# Nanobody variants against an AtuA-like ferredoxin-fold protein

The target is an AtuA-like ferredoxin-fold domain-containing protein from Bacillota.

Target sequence: MKVQLKDIAHGRCGDKSDTSNICIYARKPEYYAAMEQQLTADRVRRHFEGLVFGDVTRYELPQLDGFNFVMHHALDGGATRSLRLDTLGKCMEAALLRMEIELDT

Starting nanobody, numbered sequentially along the chain: EVQLLESGGGEVQPGGSLRLSCAASGSTISTVSMSWYRQAPGKQREWVSTITKNGRPKYAESVKGRFTISRDNAKNTLYLQMSSLRAEDTAVYYCARPRTYYDSTRSVSQYWGQGTLVTVKP

Predicted complex (target, then binder):
Amino acid sequence: MKVQLKDIAHGRCGDKSDTSNICIYARKPEYYAAMEQQLTADRVRRHFEGLVFGDVTRYELPQLDGFNFVMHHALDGGATRSLRLDTLGKCMEAALLRMEIELDT
Amino acid sequence: EVQLLESGGGEVQPGGSLRLSCAASGSTISTVSMSWYRQAPGKQREWVSTITKNGRPKYAESVKGRFTISRDNAKNTLYLQMSSLRAEDTAVYYCARPRTYYDSTRSVSQYWGQGTLVTVKP
Repeated sequence: MKVQLKDIAHGRCGDKSDTSNICIYARKPEYYAAMEQQLTADRVRRHFEGLVFGDVTRYELPQLDGFNFVMHHALDGGATRSLRLDTLGKCMEAALLRMEIELDT
Repeated sequence: EVQLLESGGGEVQPGGSLRLSCAASGSTISTVSMSWYRQAPGKQREWVSTITKNGRPKYAESVKGRFTISRDNAKNTLYLQMSSLRAEDTAVYYCARPRTYYDSTRSVSQYWGQGTLVTVKP
């Protein structure tokens, strides 16, 4: 069964001077394994191609049924900076949460 | 090719114990989360337990405190120690391994074993 990530998880955006992060937490522990396998750093980087120009690192938070994606250089583009700053947290979180995940039903 | 083979099922009295095994071949299980599911007759398959690649166990509320998931990476084998078994635990038990998402046909999200039957007698 194909679902959107928003259906099985919730997100939180965070910010640090030169980095941005998106935390994604499974709504139930049974979703963790599917998210672990399918919500990879490479898939996230490709999902944000054009907005993220550096590496994406996935930190695993199994104790919280979640993952933290840290992105460098994502927010500091020149002409696009004002657009990204106005909508960045909402845009990146919403876009990430629309990713398709295959569940075993 | 990934293959998963469950064993250890059988008949047991209420309050009894069983240990299920899932021998994996065609891939190592140490690099992914591994899971147990079960399906009772006439019901949908339900999640039972997961052990993460770093060894953290997770349990459905219905089995918490009674079941213990573990893994032996050297034997490439997943285990489920079941204790205090109840009639409602009667089901076919399956082990499962997530598949790579990027390049696969997505008709099935995991690799599954054939299952092993656990029957808790009344």

All structures and binding effects are computed rather than measured, and may be mistaken.

## Trial 1: K58E

K58E reverses the charge of a CDR2 lysine that rests against target P29 and Y32, hydrogen-bonds to the P62 backbone and forms a salt bridge with D65. The prediction is a large loss of affinity. No reliable pose emerges, plausibly because the glutamate repels target D65.

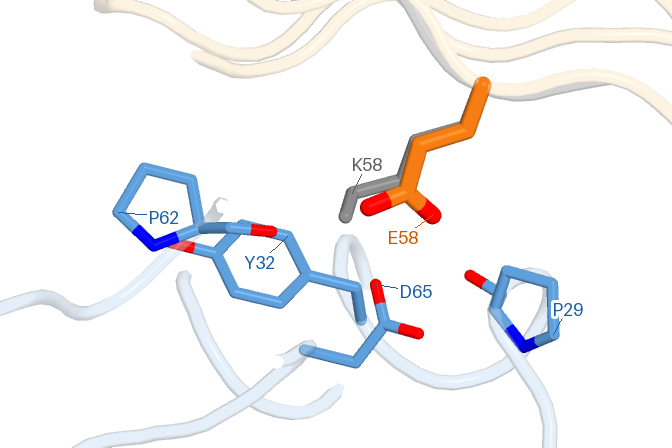
K58E overlaid on the earlier pose, with the old side chain gray, the new one orange and target P29, Y32, P62 and D65 blue. Each close-up shows one of several predicted models, with close polar atoms joined by dashes; the discussion ignores those that don't recur across predictions.

## Trial 2: R56Y

R56Y replaces a CDR2 arginine lying against target loop residues P62 and Q63. The swap is predicted to improve binding, and the variant becomes the incumbent. Tyrosine keeps both partners, although binder Y101 loses target Q38. An uncharged, more hydrophobic side chain may suit the proline ring better.

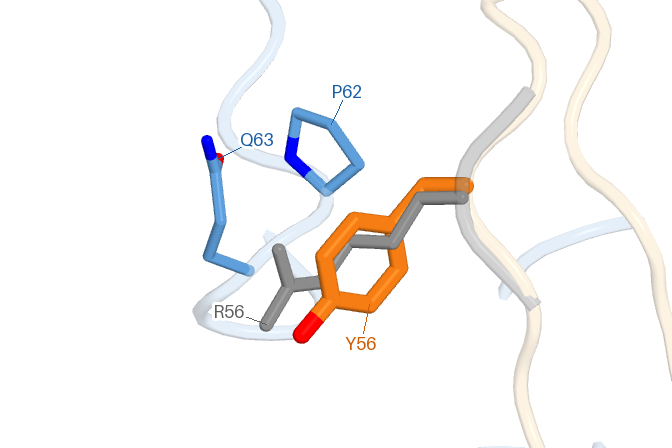
R56Y beside target P62 and Q63.

## Trial 3: T105L/V108G

In CDR3, T105 has no stable target contact, while V108 grazes target E102 and D104. T105L/V108G is modelled as tighter than the incumbent, and both swaps are carried forward. L105 packs against target E102, and G108 brushes D104. Binder P98 gains packing with target A33, and binder Y101 with Q38 and R43, while binder Q110 loses a hydrogen bond to the D104 backbone. Leucine's added surface or glycine's flexibility may seat the loop better, but their contributions cannot be separated.

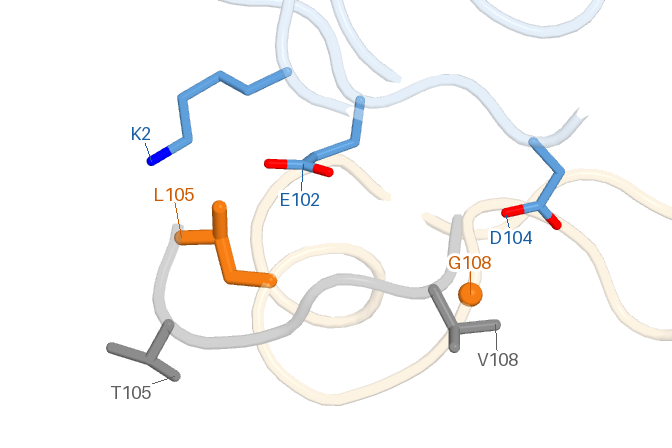
T105L/V108G with target K2, E102 and D104.

## Trial 4: S33N

Binder S33, in CDR1, meets a target helix at A33 and hydrogen-bonds to E36 through both backbone and side chain. After S33N, the nanobody is expected to bind far more loosely. Asparagine keeps A33 and one bond to E36 but loses the backbone bond, and contacts rearrange across all three CDRs. The site seems too tight for the longer side chain.

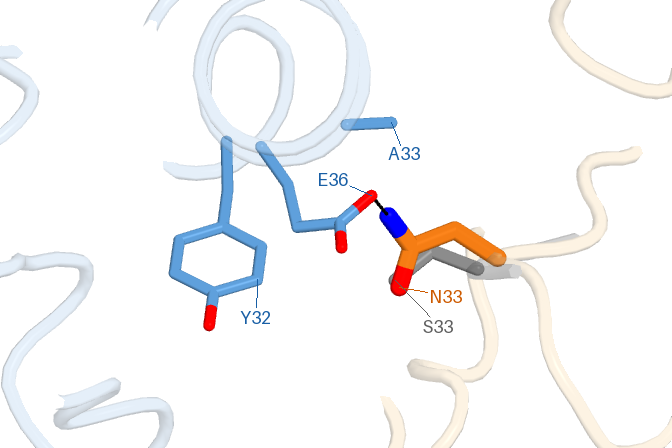
S33N with target Y32, A33 and E36.

## Trial 5: T50A/Y101N

T50, in CDR2, only skims target A33, whereas Y101, in CDR3, lies against target Q38, R43 and E100 and hydrogen-bonds to the last. The computed effect of T50A/Y101N is a loss of affinity. Neither new residue holds a contact, although new hydrogen bonds to the target's C-terminal backbone form elsewhere. Removal of the aromatic ring is the likelier cause, but T50A may contribute.

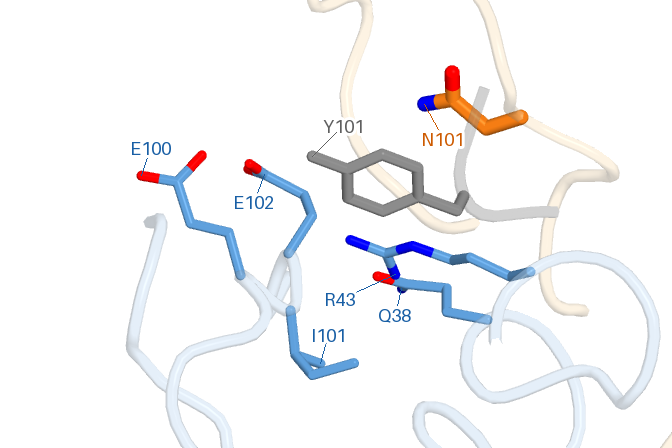
Y101N with target Q38, R43, E100, I101 and E102.

## Trial 6: P98L

P98 sits at the base of CDR3, against target helix residues A33 and Q37. P98L is predicted to impair binding severely. The variant cannot be placed with confidence. Leucine may crowd the helix, or the loop may need proline's rigid backbone.

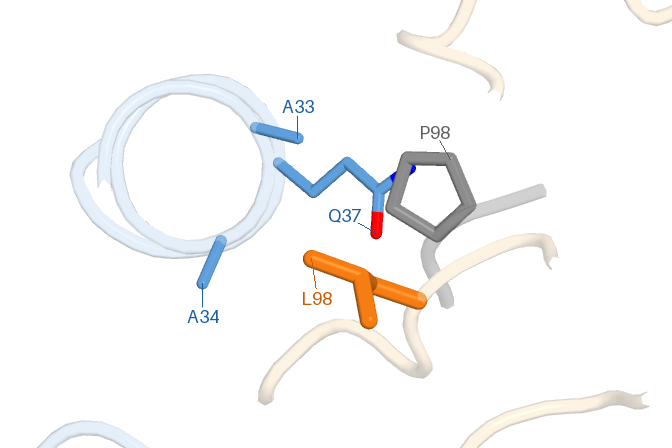
P98L near target A33, A34 and Q37.

## Trial 7: K58N

K58N shortens and neutralizes the CDR2 lysine that contacts target P29, Y32, P62 and D65. The variant is modelled as looser than the incumbent. Asparagine keeps P29 and hydrogen-bonds to D65, but gives up Y32 and the P62 backbone. A neutral hydrogen bond appears to be only a partial substitute for the salt bridge.

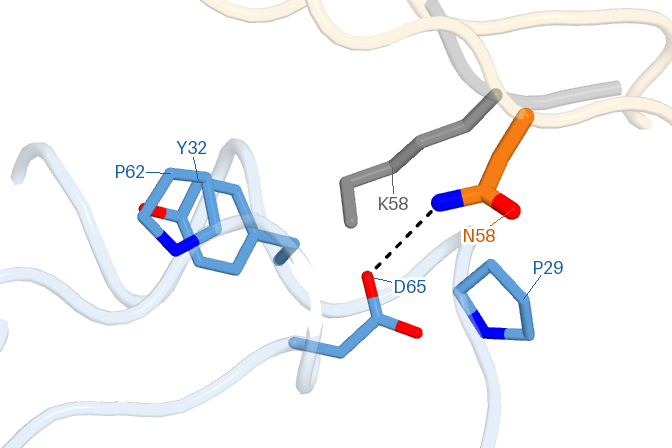
K58N with target P29, Y32, P62 and D65.

## Trial 8: K53N/Y56S

In CDR2, K53 touches target E36 and pairs with E60, close to the like-charged target R58, while binder Y56 covers target P62 and Q63. After K53N/Y56S, much looser binding is expected. No dependable pose is obtained. Serine may be too small to cover P62, though either swap could be responsible.

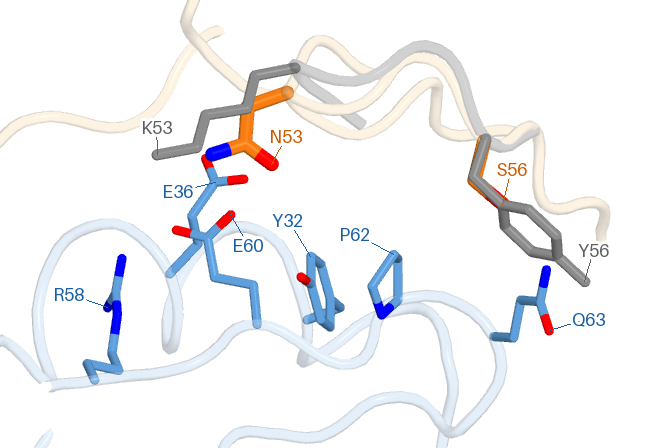
K53N/Y56S overlaid on the earlier pose, with target Y32, E36, R58, E60, P62 and Q63.

## Trial 9: Y56V/S109N

Binder Y56 rests on target P62 and Q63. S109, in CDR3, lies along target E102 and L103 and hydrogen-bonds with D104. The prediction for Y56V/S109N is no real difference in affinity, so the incumbent stays. Valine retains both loop contacts, suggesting that a nonpolar side chain suffices there. Asparagine keeps the bonds involving backbone atoms but trades the side-chain bond to D104 for packing.

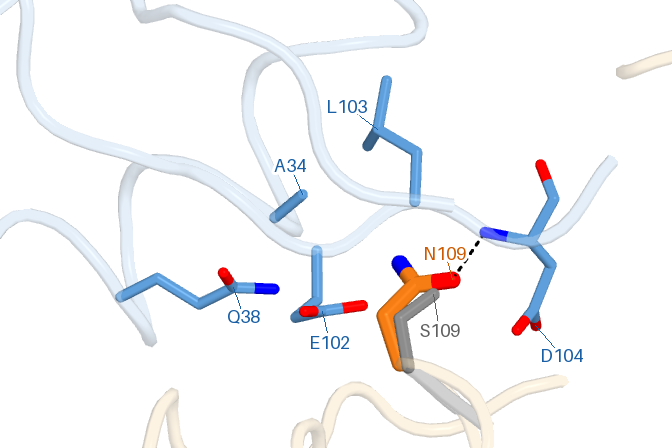
S109N with target A34, Q38, E102, L103 and D104.

## Trial 10: P98Q

P98Q puts a flexible, polar residue in place of the CDR3 proline that meets target A33 and Q37. The swap is predicted to weaken binding greatly. The pose is again uncertain. Since glutamine and leucine fare alike, proline's compactness or rigidity probably matters more than polarity.

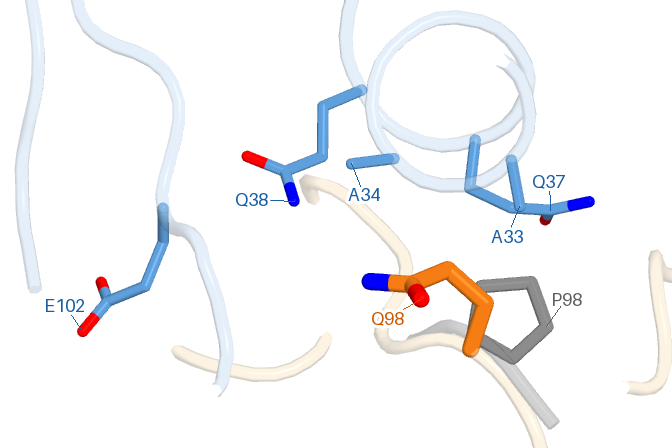
P98Q near target A33, A34, Q37, Q38 and E102.

## Trial 11: K58I

K58I places a branched hydrocarbon where the binder's lysine passes target P29 and Y32 to reach P62 and D65. The variant is computed to be far looser than the incumbent. It has no trustworthy pose, presumably because isoleucine can replace neither the hydrogen bond nor the salt bridge.

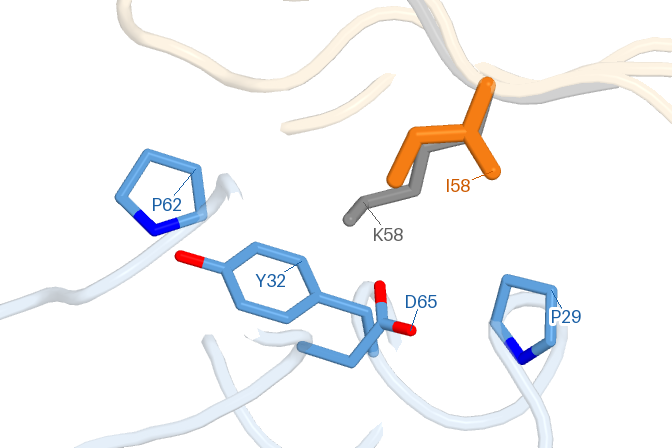
K58I overlaid on the earlier pose, with target P29, Y32, P62 and D65.

## Trial 12: S35G/L105F

S35, in CDR1, makes marginal contact with target A33, and L105, in CDR3, leans on target E102. After S35G/L105F, the nanobody is expected to bind more loosely. Glycine holds no contact, phenylalanine moves to target K2, and binder Y101 loses its packing with target E100. Despite some new contacts along the target's C-terminus, the ring may displace CDR3, or glycine may loosen the binder's own strand.

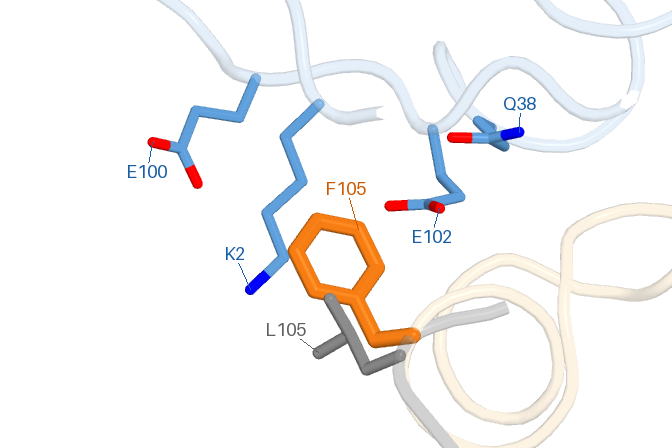
L105F with target K2, Q38, E100 and E102.

## Trial 13: K53A/Y101R

K53A/Y101R replaces the CDR2 lysine paired with target E60 and the CDR3 tyrosine lying on target Q38, R43 and E100. The modelled result is a loss of affinity. A53 hydrogen-bonds to target E36 through its backbone, R101 merely grazes target Q37, and binder V32, T52 and P98 each lose some packing. Repulsion from target R43 may keep the arginine out of the tyrosine's site, although this trial alone cannot apportion the loss.

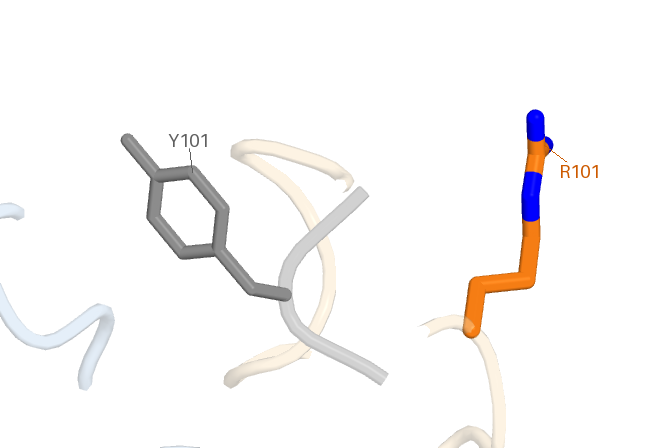
Y101R with the old binder overlaid on the new pose and no target residue near enough to draw.

## Trial 14: N54V

N54, in CDR2, has only a glancing contact with target P62. N54V is predicted to impair binding sharply. Valine touches P62 just as lightly, while binder V32 and Y101 lose packing with target Q37 and E100, respectively. The local contacts do not explain so large an effect; the turn may need a backbone conformation that asparagine adopts more readily than valine.

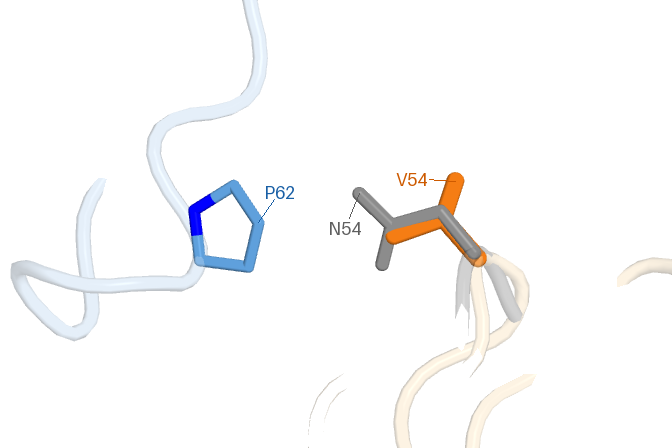
N54V beside target P62.

## Trial 15: K58T/R99F

Binder K58 engages target P29, Y32, P62 and D65, whereas R99, in CDR3, hardly reaches target Q37 and Q38. K58T/R99F is modelled as much looser than the incumbent. Threonine keeps only P29, and phenylalanine just skims Q37. The lost lysine contacts could account for the result, though R99F is not tested alone.

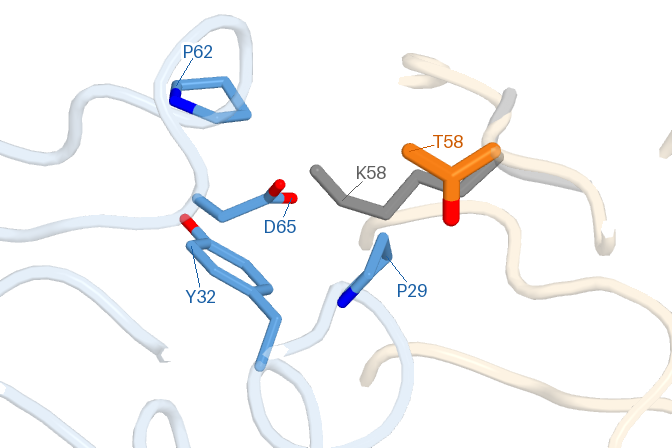
K58T with target P29, Y32, P62 and D65.

## Trial 16: K53A

K53A alone trims the CDR2 lysine that touches target E36 and bridges to E60 near R58. After this swap, the nanobody is expected to bind as before, and the incumbent is kept. Alanine makes a backbone hydrogen bond to E36. That bond and relief from the repulsion by target R58 may offset the lost salt bridge. The result points to Y101R as the main liability in trial 13.

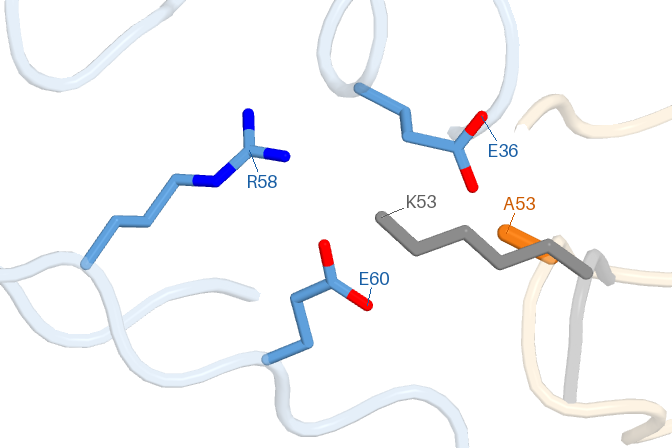
K53A with target E36, R58 and E60.

## Trial 17: P98L/S109V

P98L/S109V alters both ends of CDR3, where the proline meets target A33 and Q37 and the serine holds target E102, L103 and D104. The prediction is a steep fall in affinity. No well-defined pose results. P98L behaves this way alone, so little can be inferred about S109V.

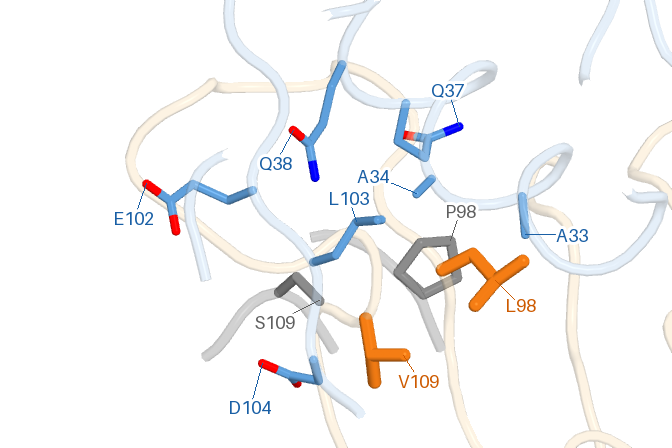
P98L/S109V overlaid on the earlier pose, with target A33, A34, Q37, Q38, E102, L103 and D104.

## Trial 18: S109N

S109N alone enlarges the CDR3 serine that adjoins target E102 and L103 and bonds with D104. It is predicted to make no appreciable difference to binding and is not retained. Asparagine again preserves the bonds involving backbone atoms and packs against D104, so the serine's bond to that side chain seems replaceable. By extension, Y56V in trial 9 is probably near neutral too.

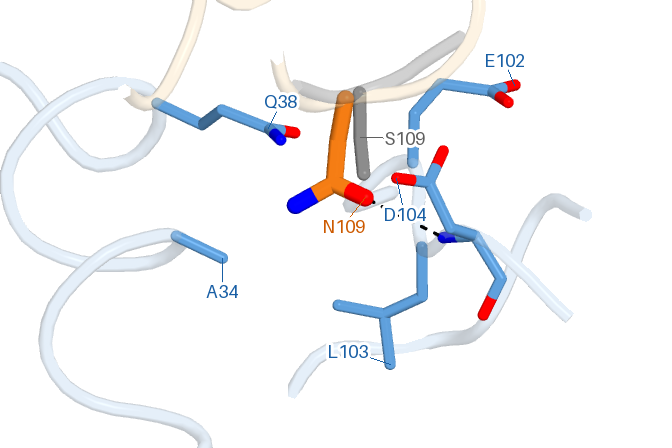
S109N beside target A34, Q38, E102, L103 and D104.

## Trial 19: K58M

K58M keeps a long side chain beside target P29 and Y32 but removes the amine that engages P62 and D65. The variant is computed to be far looser than the incumbent. Methionine touches Y32 and P62 without either polar interaction, the pose shifts, and binder T52, P98 and Y101 each lose some packing. Length alone apparently cannot replace the charged tip.

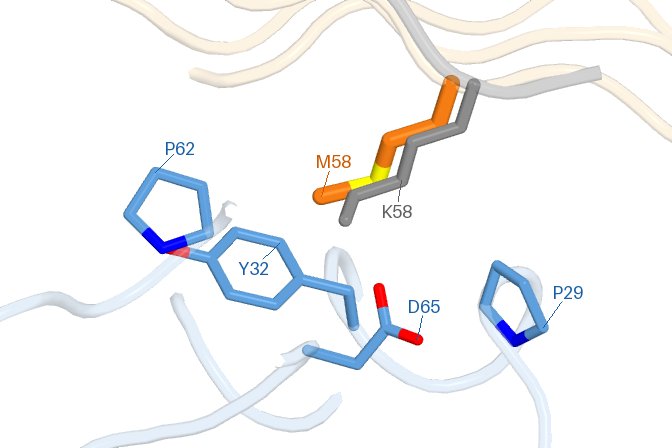
K58M with target P29, Y32, P62 and D65.

## The final design and the target's preferences

The best design carries R56Y/T105L/V108G, from trials 2 and 3. It has a confidently modelled interface and is predicted to bind far better than the starting nanobody.

Final sequence: EVQLLESGGGEVQPGGSLRLSCAASGSTISTVSMSWYRQAPGKQREWVSTITKNGYPKYAESVKGRFTISRDNAKNTLYLQMSSLRAEDTAVYYCARPRTYYDSLRSGSQYWGQGTLVTVKP

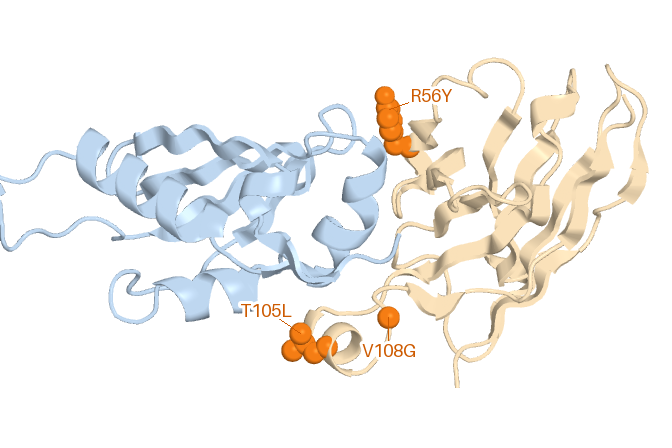
The final complex, with the target pale blue, the binder pale orange and the side chains that differ from the start as orange spheres.

The predictions favor a binder built around K58, S33 and P98: a lysine reaching target D65 and the P62 backbone, a small hydrogen-bonding residue at target E36, and a compact proline against target A33 and Q37. They also favor keeping binder N54 and, on the evidence of paired swaps, a tyrosine at 101 against target Q38, R43 and E100.

Binder position 56 does well with an uncharged side chain that covers target P62, whether tyrosine or probably valine, and L105 and G108 are favored as a pair. Position 53 tolerates alanine, and position 109 accepts serine or asparagine, both of which keep backbone hydrogen bonds with target D104.

The swaps to avoid, according to these predictions, are those that remove or reverse the charge at binder position 58, enlarge S33 or P98, or put valine at 54. Removing the ring at 101 is probably costly as well, and the pairs S35G/L105F and K53N/Y56S are both disfavored.